Interviewer: The target is a ferritin family protein from Spirochaetota, possibly just one domain of it: MDLFDVAIKMEMEGARFYRELASKTSSEGIKRIFTMLAEDEERHRKTFEAMQRGATLPPLEGVAEVTKAIKIFKDLEKSEFLSVERHLVLYQYALEIEQKSIEFYQEELKTMTNEHQKEALEKIIGEEKEHYNLIDDIMIMVENPERWVEDAEFGIRNEY

The starting minibinder is: DDDDVILEKTFEHKGREYTVRISEDSVVVEGKGASEDDEQAILEAGYPFVKKKRQYGFIKSFDIYQNDDGNLVLVVEFDDDDDDDQ

Computed backbone of the complex, before any changes:
Amino acid sequence: MDLFDVAIKMEMEGARFYRELASKTSSEGIKRIFTMLAEDEERHRKTFEAMQRGATLPPLEGVAEVTKAIKIFKDLEKSEFLSVERHLVLYQYALEIEQKSIEFYQEELKTMTNEHQKEALEKIIGEEKEHYNLIDDIMIMVENPERWVEDAEFGIRNEY
Amino acid sequence: DDDDVILEKTFEHKGREYTVRISEDSVVVEGKGASEDDEQAILEAGYPFVKKKRQYGFIKSFDIYQNDDGNLVLVVEFDDDDDDDQ
């Protein structure tokens, strides 16, 4: 019972925070990224609410919003990262929110016995790790702008 | 408001004076500074206090604005670990 209460609060914190980040940027691409991450967090919250009620779990299969957000990130223009520079500490908060969730969920996974709940939690953990990596990548691009030029020059994007 | 303040502290960060006011459900940081270039600095100045309060709660919202005195203000509001969901 307390496990799901904490999880619901963590997901609500994440969703609220990502919507605040989306509201603070002038970049439409960054705004869309954080709106999509907020939608993932809302879907996670609904899953934990269903677990708490003993209800049928919503499907977590299919494409998470973070998968679409990663594609937007790869297409961002350099100028869109300038809006991130003014609020880097907010991105640090976002990393910590995700890390706190990942650590809590991984610990709870060790003692969970319901196989459907375990499968859903494993998928949520994977999505939270993708959230973390995306935010970290955004911060790296802001802190190391010359890295953008090097990647573009080497044609690293052959899979595009 | 002022009546609900648990802790008030004045300190310097990157050459600017800040005052932090911690209440049951908020962290408020006020600093002399009036430009958008100062938003990163005030977020940095407030970070240790917000991080400590997150140990016992969850961020509900935040805002940065310039008050009537021309000072920049960071307001972070929290949902605590209240028992209402238990």

Designer: Every structure and binding outcome here comes from computed models, not from measurement.

Interviewer: Before I put the binder edit D81→N on the order sheet, does it hurt binding?

Designer: No, it's predicted to be essentially neutral. This loop aspartate only grazes target K9, and asparagine makes no lasting contact, so little seems at stake. The starting design remains the parent for the next trial.

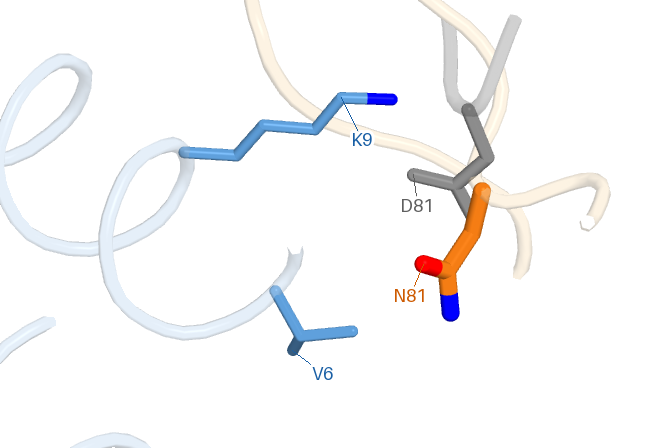
D81→N near target V6 and K9, with the old side chain gray, the new one orange and target residues blue. Throughout, dashed lines are the polar contacts of just the one model drawn; the description keeps to bonds found in a majority of the models.

Interviewer: Could you tell me whether Q40→N, in the binder's first helix, improves affinity?

Designer: Yes, predicted affinity improves. Glutamine rests against target L88 and hydrogen-bonds to its backbone. Asparagine bonds to the backbone of target E85, R86, L88 and V89, and nestles against H87 and V89. The shorter amide seems to fit better where this target loop enters a helix. Binder L43 also gains a backbone hydrogen bond to target Y93, while binder Y47 loses touch with target V89. This becomes the parent.

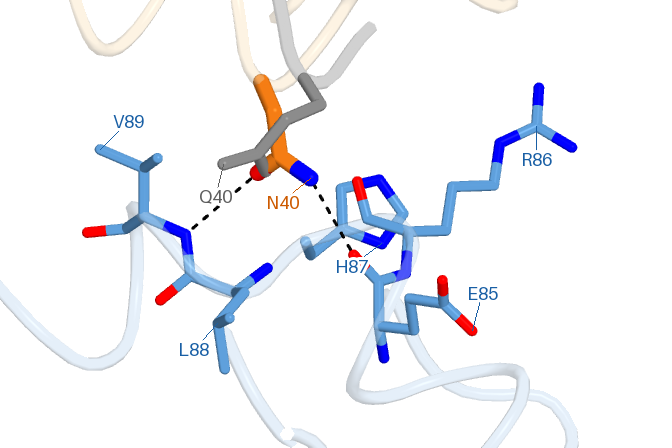
Q40→N with target residues E85 through V89.

Interviewer: Rate L43→F, a turn along that helix.

Designer: Very harmful, by prediction. Leucine lies against target V89, L90 and Y93. Phenylalanine keeps V89 and L90 but loses Y93, hydrogen bond included, and binder E39 and N40 lose contacts with target H87. The ring may be too bulky to let the helix settle. L43 stays.

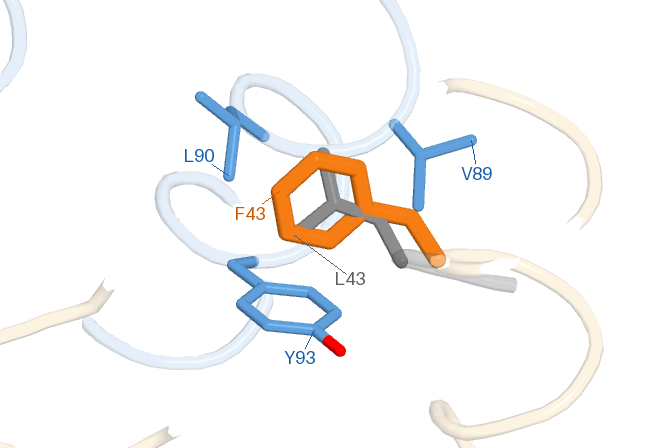
L43→F with target V89, L90 and Y93.

Interviewer: Would F58→M, in the loop after the helix, strengthen the grip?

Designer: No, the predicted grip is far weaker. Phenylalanine covers target K9, M10 and E13, whereas the methionine variant has no reliable placement on the target. A broad, rigid ring probably suits that surface better than a flexible chain. F58 stays.

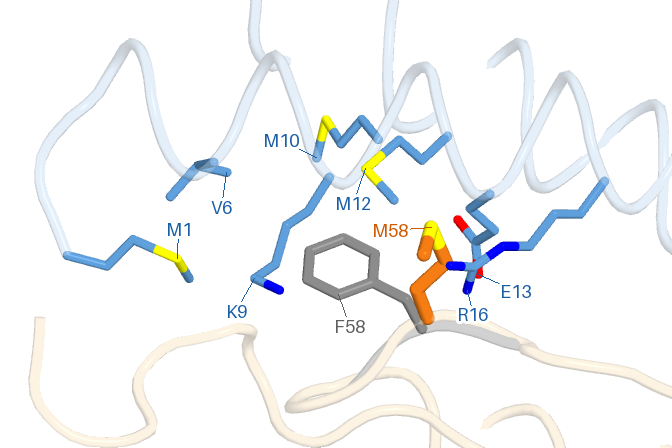
F58→M laid onto the parent's pose, with nearby target residues including K9, M10 and E13.

Interviewer: How would V50→M, back in the helix, change the interaction?

Designer: It would weaken it sharply, the models suggest. Valine sits against target Y93, and with methionine the binding arrangement becomes uncertain. Both are hydrophobic, so I suspect the space favors a compact side chain. V50 stays.

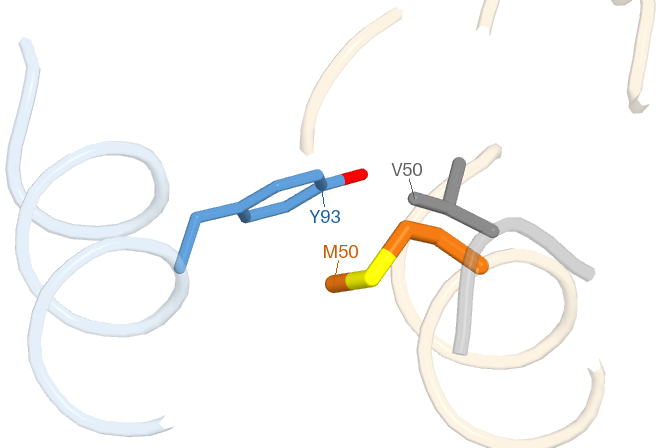
V50→M beside target Y93.

Interviewer: Is Y47→M harmful or helpful?

Designer: Very harmful, according to the prediction. This helix tyrosine leans on target Y93 and hydrogen-bonds to target E96. Methionine offers neither a ring nor a hydroxyl, which may be why no dependable complex emerges. Y47 stays.

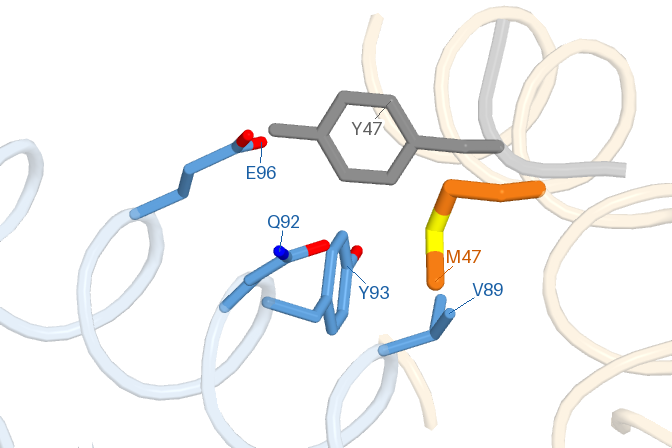
Y47→M with target V89, Q92, Y93 and E96.

Interviewer: Before I order Q55→R, at the end of the helix, does it hurt binding?

Designer: Yes, predicted binding suffers badly. Both side chains merely brush target K100, and binder D81 loses contact with target M1. Repulsion between arginine and lysine is possible, but the contacts don't explain so large a drop. Q55 stays.

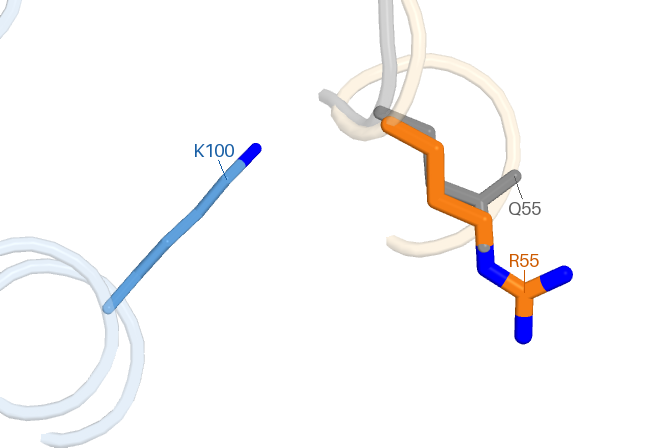
Q55→R near target K100.

Interviewer: I'd like to know whether E44→I improves affinity.

Designer: No, computed affinity drops steeply. This helix glutamate touches target V89, so a hydrophobic replacement looks reasonable, yet the variant can't be placed with confidence. Branching near the backbone or the lost charge might matter, but the cause is unclear. E44 stays.

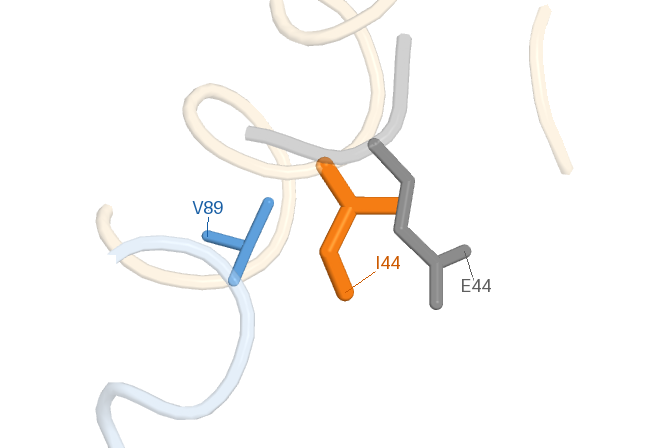
E44→I beside target V89.

Interviewer: How do you rate L43→V?

Designer: Very harmful, the prediction says. Leucine spans target V89, L90 and Y93, while valine yields no trustworthy binding position. With phenylalanine also faring poorly, I infer that this patch needs leucine's particular reach and shape. L43 stays.

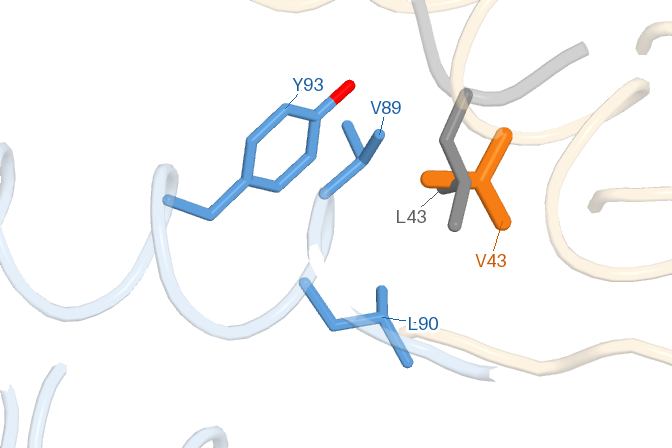
L43→V with target V89, L90 and Y93.

Interviewer: Would the loop edit I59→H tighten the binder's hold?

Designer: No, the modelled hold is much weaker. Isoleucine touches target E13 and shares a backbone hydrogen bond with it. With histidine, the complex is poorly defined. A backbone bond could survive a side-chain swap, so isoleucine's nonpolar, branched shape may be what positions the loop. I59 stays.

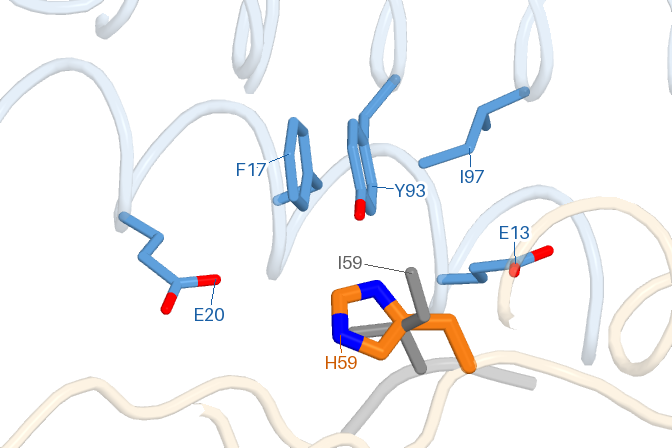
I59→H with target E13, F17, E20, Y93 and I97.

Interviewer: What would N40→D do to the interaction?

Designer: It's expected to weaken it. Aspartate still touches target H87 and V89, but asparagine's hydrogen bonds to the target backbone disappear. The size is nearly unchanged, so the likely problem is that a carboxylate cannot donate to backbone carbonyls as an amide can. Binder E36 also loses its salt bridge to target R86, although binder G57 gains a backbone bond to target K100. N40 stays.

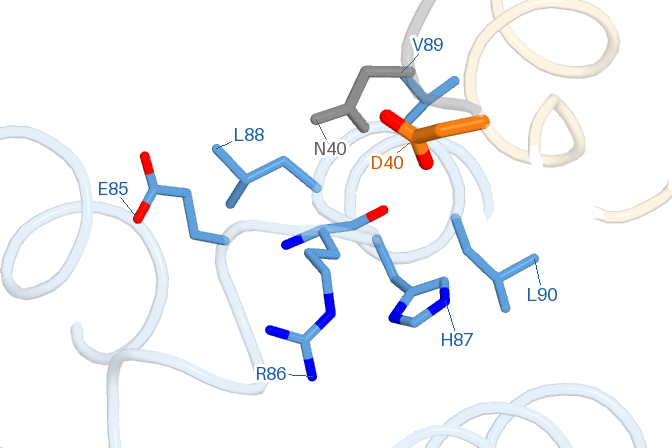
N40→D with target residues E85 through L90.

Interviewer: Does G57→A help or harm?

Designer: It helps, in the prediction. This loop glycine has no persistent target contact, and alanine only skims target E13, which hardly explains the gain. Alanine restricts backbone freedom, so it may steady the loop carrying binder F58 and I59. The parent now has both N40 and A57.

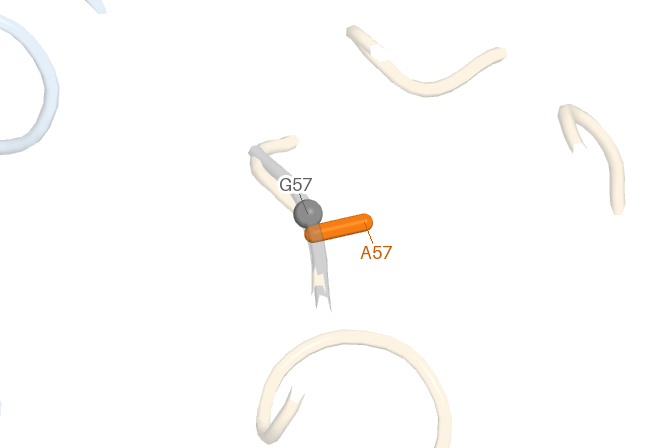
G57→A, with no target residue close enough to be drawn.

Interviewer: Before R54→L goes on the order sheet, does it hurt binding?

Designer: No, it's actually predicted to help. Arginine, late in the helix, forms salt bridges with target E13 and E96 and touches I97. Leucine gives up the bridges, keeps I97 and makes a backbone hydrogen bond to target K100. Binder Y47 gains a hydrogen bond to target E96 and binder A57 a backbone bond to K100, while binder I59 loses its packing against E13. Exposed salt bridges compete with water, so a nonpolar neighbor for I97 may be worth more. L54 joins the parent.

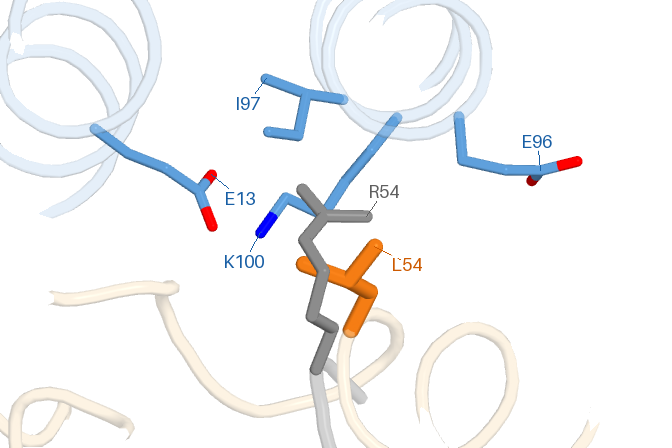
R54→L with target E13, E96, I97 and K100.

Interviewer: Can you say whether N40→E improves affinity?

Designer: No, predicted affinity falls sharply. Glutamate still meets target H87 and V89, but of the backbone hydrogen bonds only that to L88 survives. Binder L43 also stops packing against target Y93. Glutamate combines glutamine's extra length with aspartate's charge, and neither seems to suit this site. N40 stays.

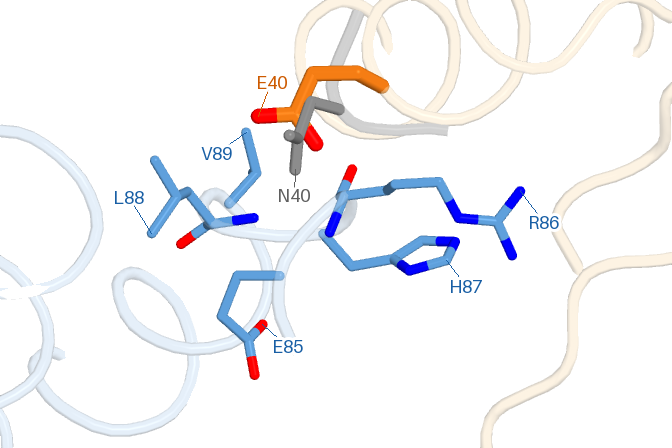
N40→E with target residues E85 through V89.

Interviewer: Rate F58→K for me.

Designer: Very harmful, the models indicate. The ring's contacts with target K9, M10 and E13 give way to a complex too uncertain to interpret. Lysine might be repelled by K9, but uncharged methionine fared badly too, so losing the ring is the likelier shared cause. F58 stays.

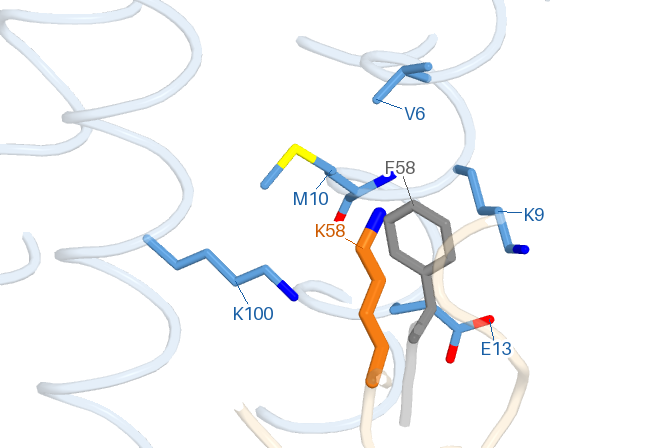
F58→K with target V6, K9, M10, E13 and K100.

Interviewer: Would D80→S, in the binder's acidic tail, strengthen the grip?

Designer: No, predicted binding stays roughly where it was. Neither residue holds a contact with the target, which fits a position outside the interface. The parent is unchanged.

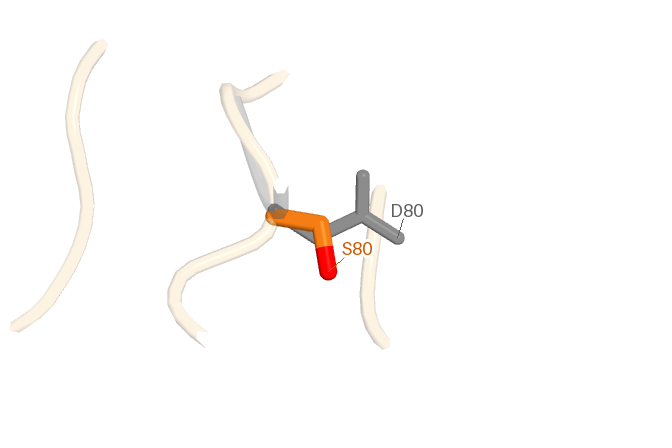
D80→S, with no target residue close enough to be drawn.

Interviewer: Which design comes out best overall?

Designer: The one carrying Q40→N, G57→A and R54→L. Its modelled interface is confident, and it's predicted to bind far better than the start. Its sequence is: DDDDVILEKTFEHKGREYTVRISEDSVVVEGKGASEDDENAILEAGYPFVKKKLQYAFIKSFDIYQNDDGNLVLVVEFDDDDDDDQ

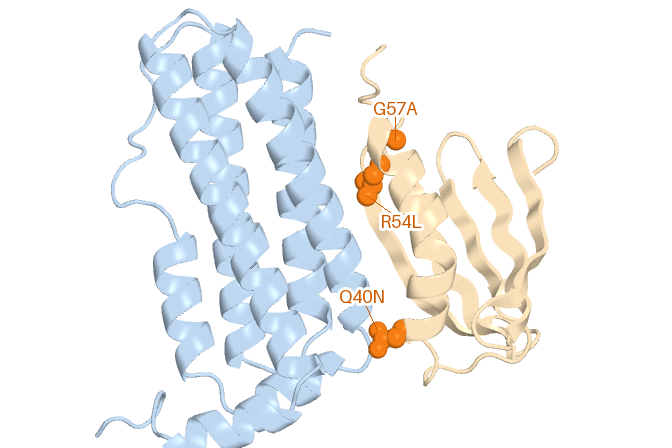
The final complex, with the target pale blue, the binder pale orange and side chains that differ from the start as orange spheres.

Interviewer: So what does this target want from a binder?

Designer: The predictions favor a closely fitted helix along target V89 to K100. Binder position 40 wants a short, neutral amide to bond with the target backbone around E85 to V89. The target surface around V89, L90 and Y93 favors leucine at binder 43, tyrosine at 47 and compact valine at 50. Beside target I97, leucine at binder 54 is preferred to arginine.

In the following binder loop, they favor alanine at 57, an aromatic ring at 58 over target K9, M10 and E13, and isoleucine at 59, which finally rests against target F17. Binder F62 covers target F17, E20, K24 and L90, and binder E36, K51 and D79 form salt bridges with target R86, E96 and R16 respectively, though no trial tests those positions.

The predictions argue against acids at binder 40, the larger or smaller replacements tried at 43, methionine at 47, 50 or 58, lysine at 58, histidine at 59, isoleucine at 44 and arginine at 55. The edits at binder 80 and 81 make little difference. Hydrophobicity alone doesn't seem to be enough here, because each side chain also has to match the shape of its site.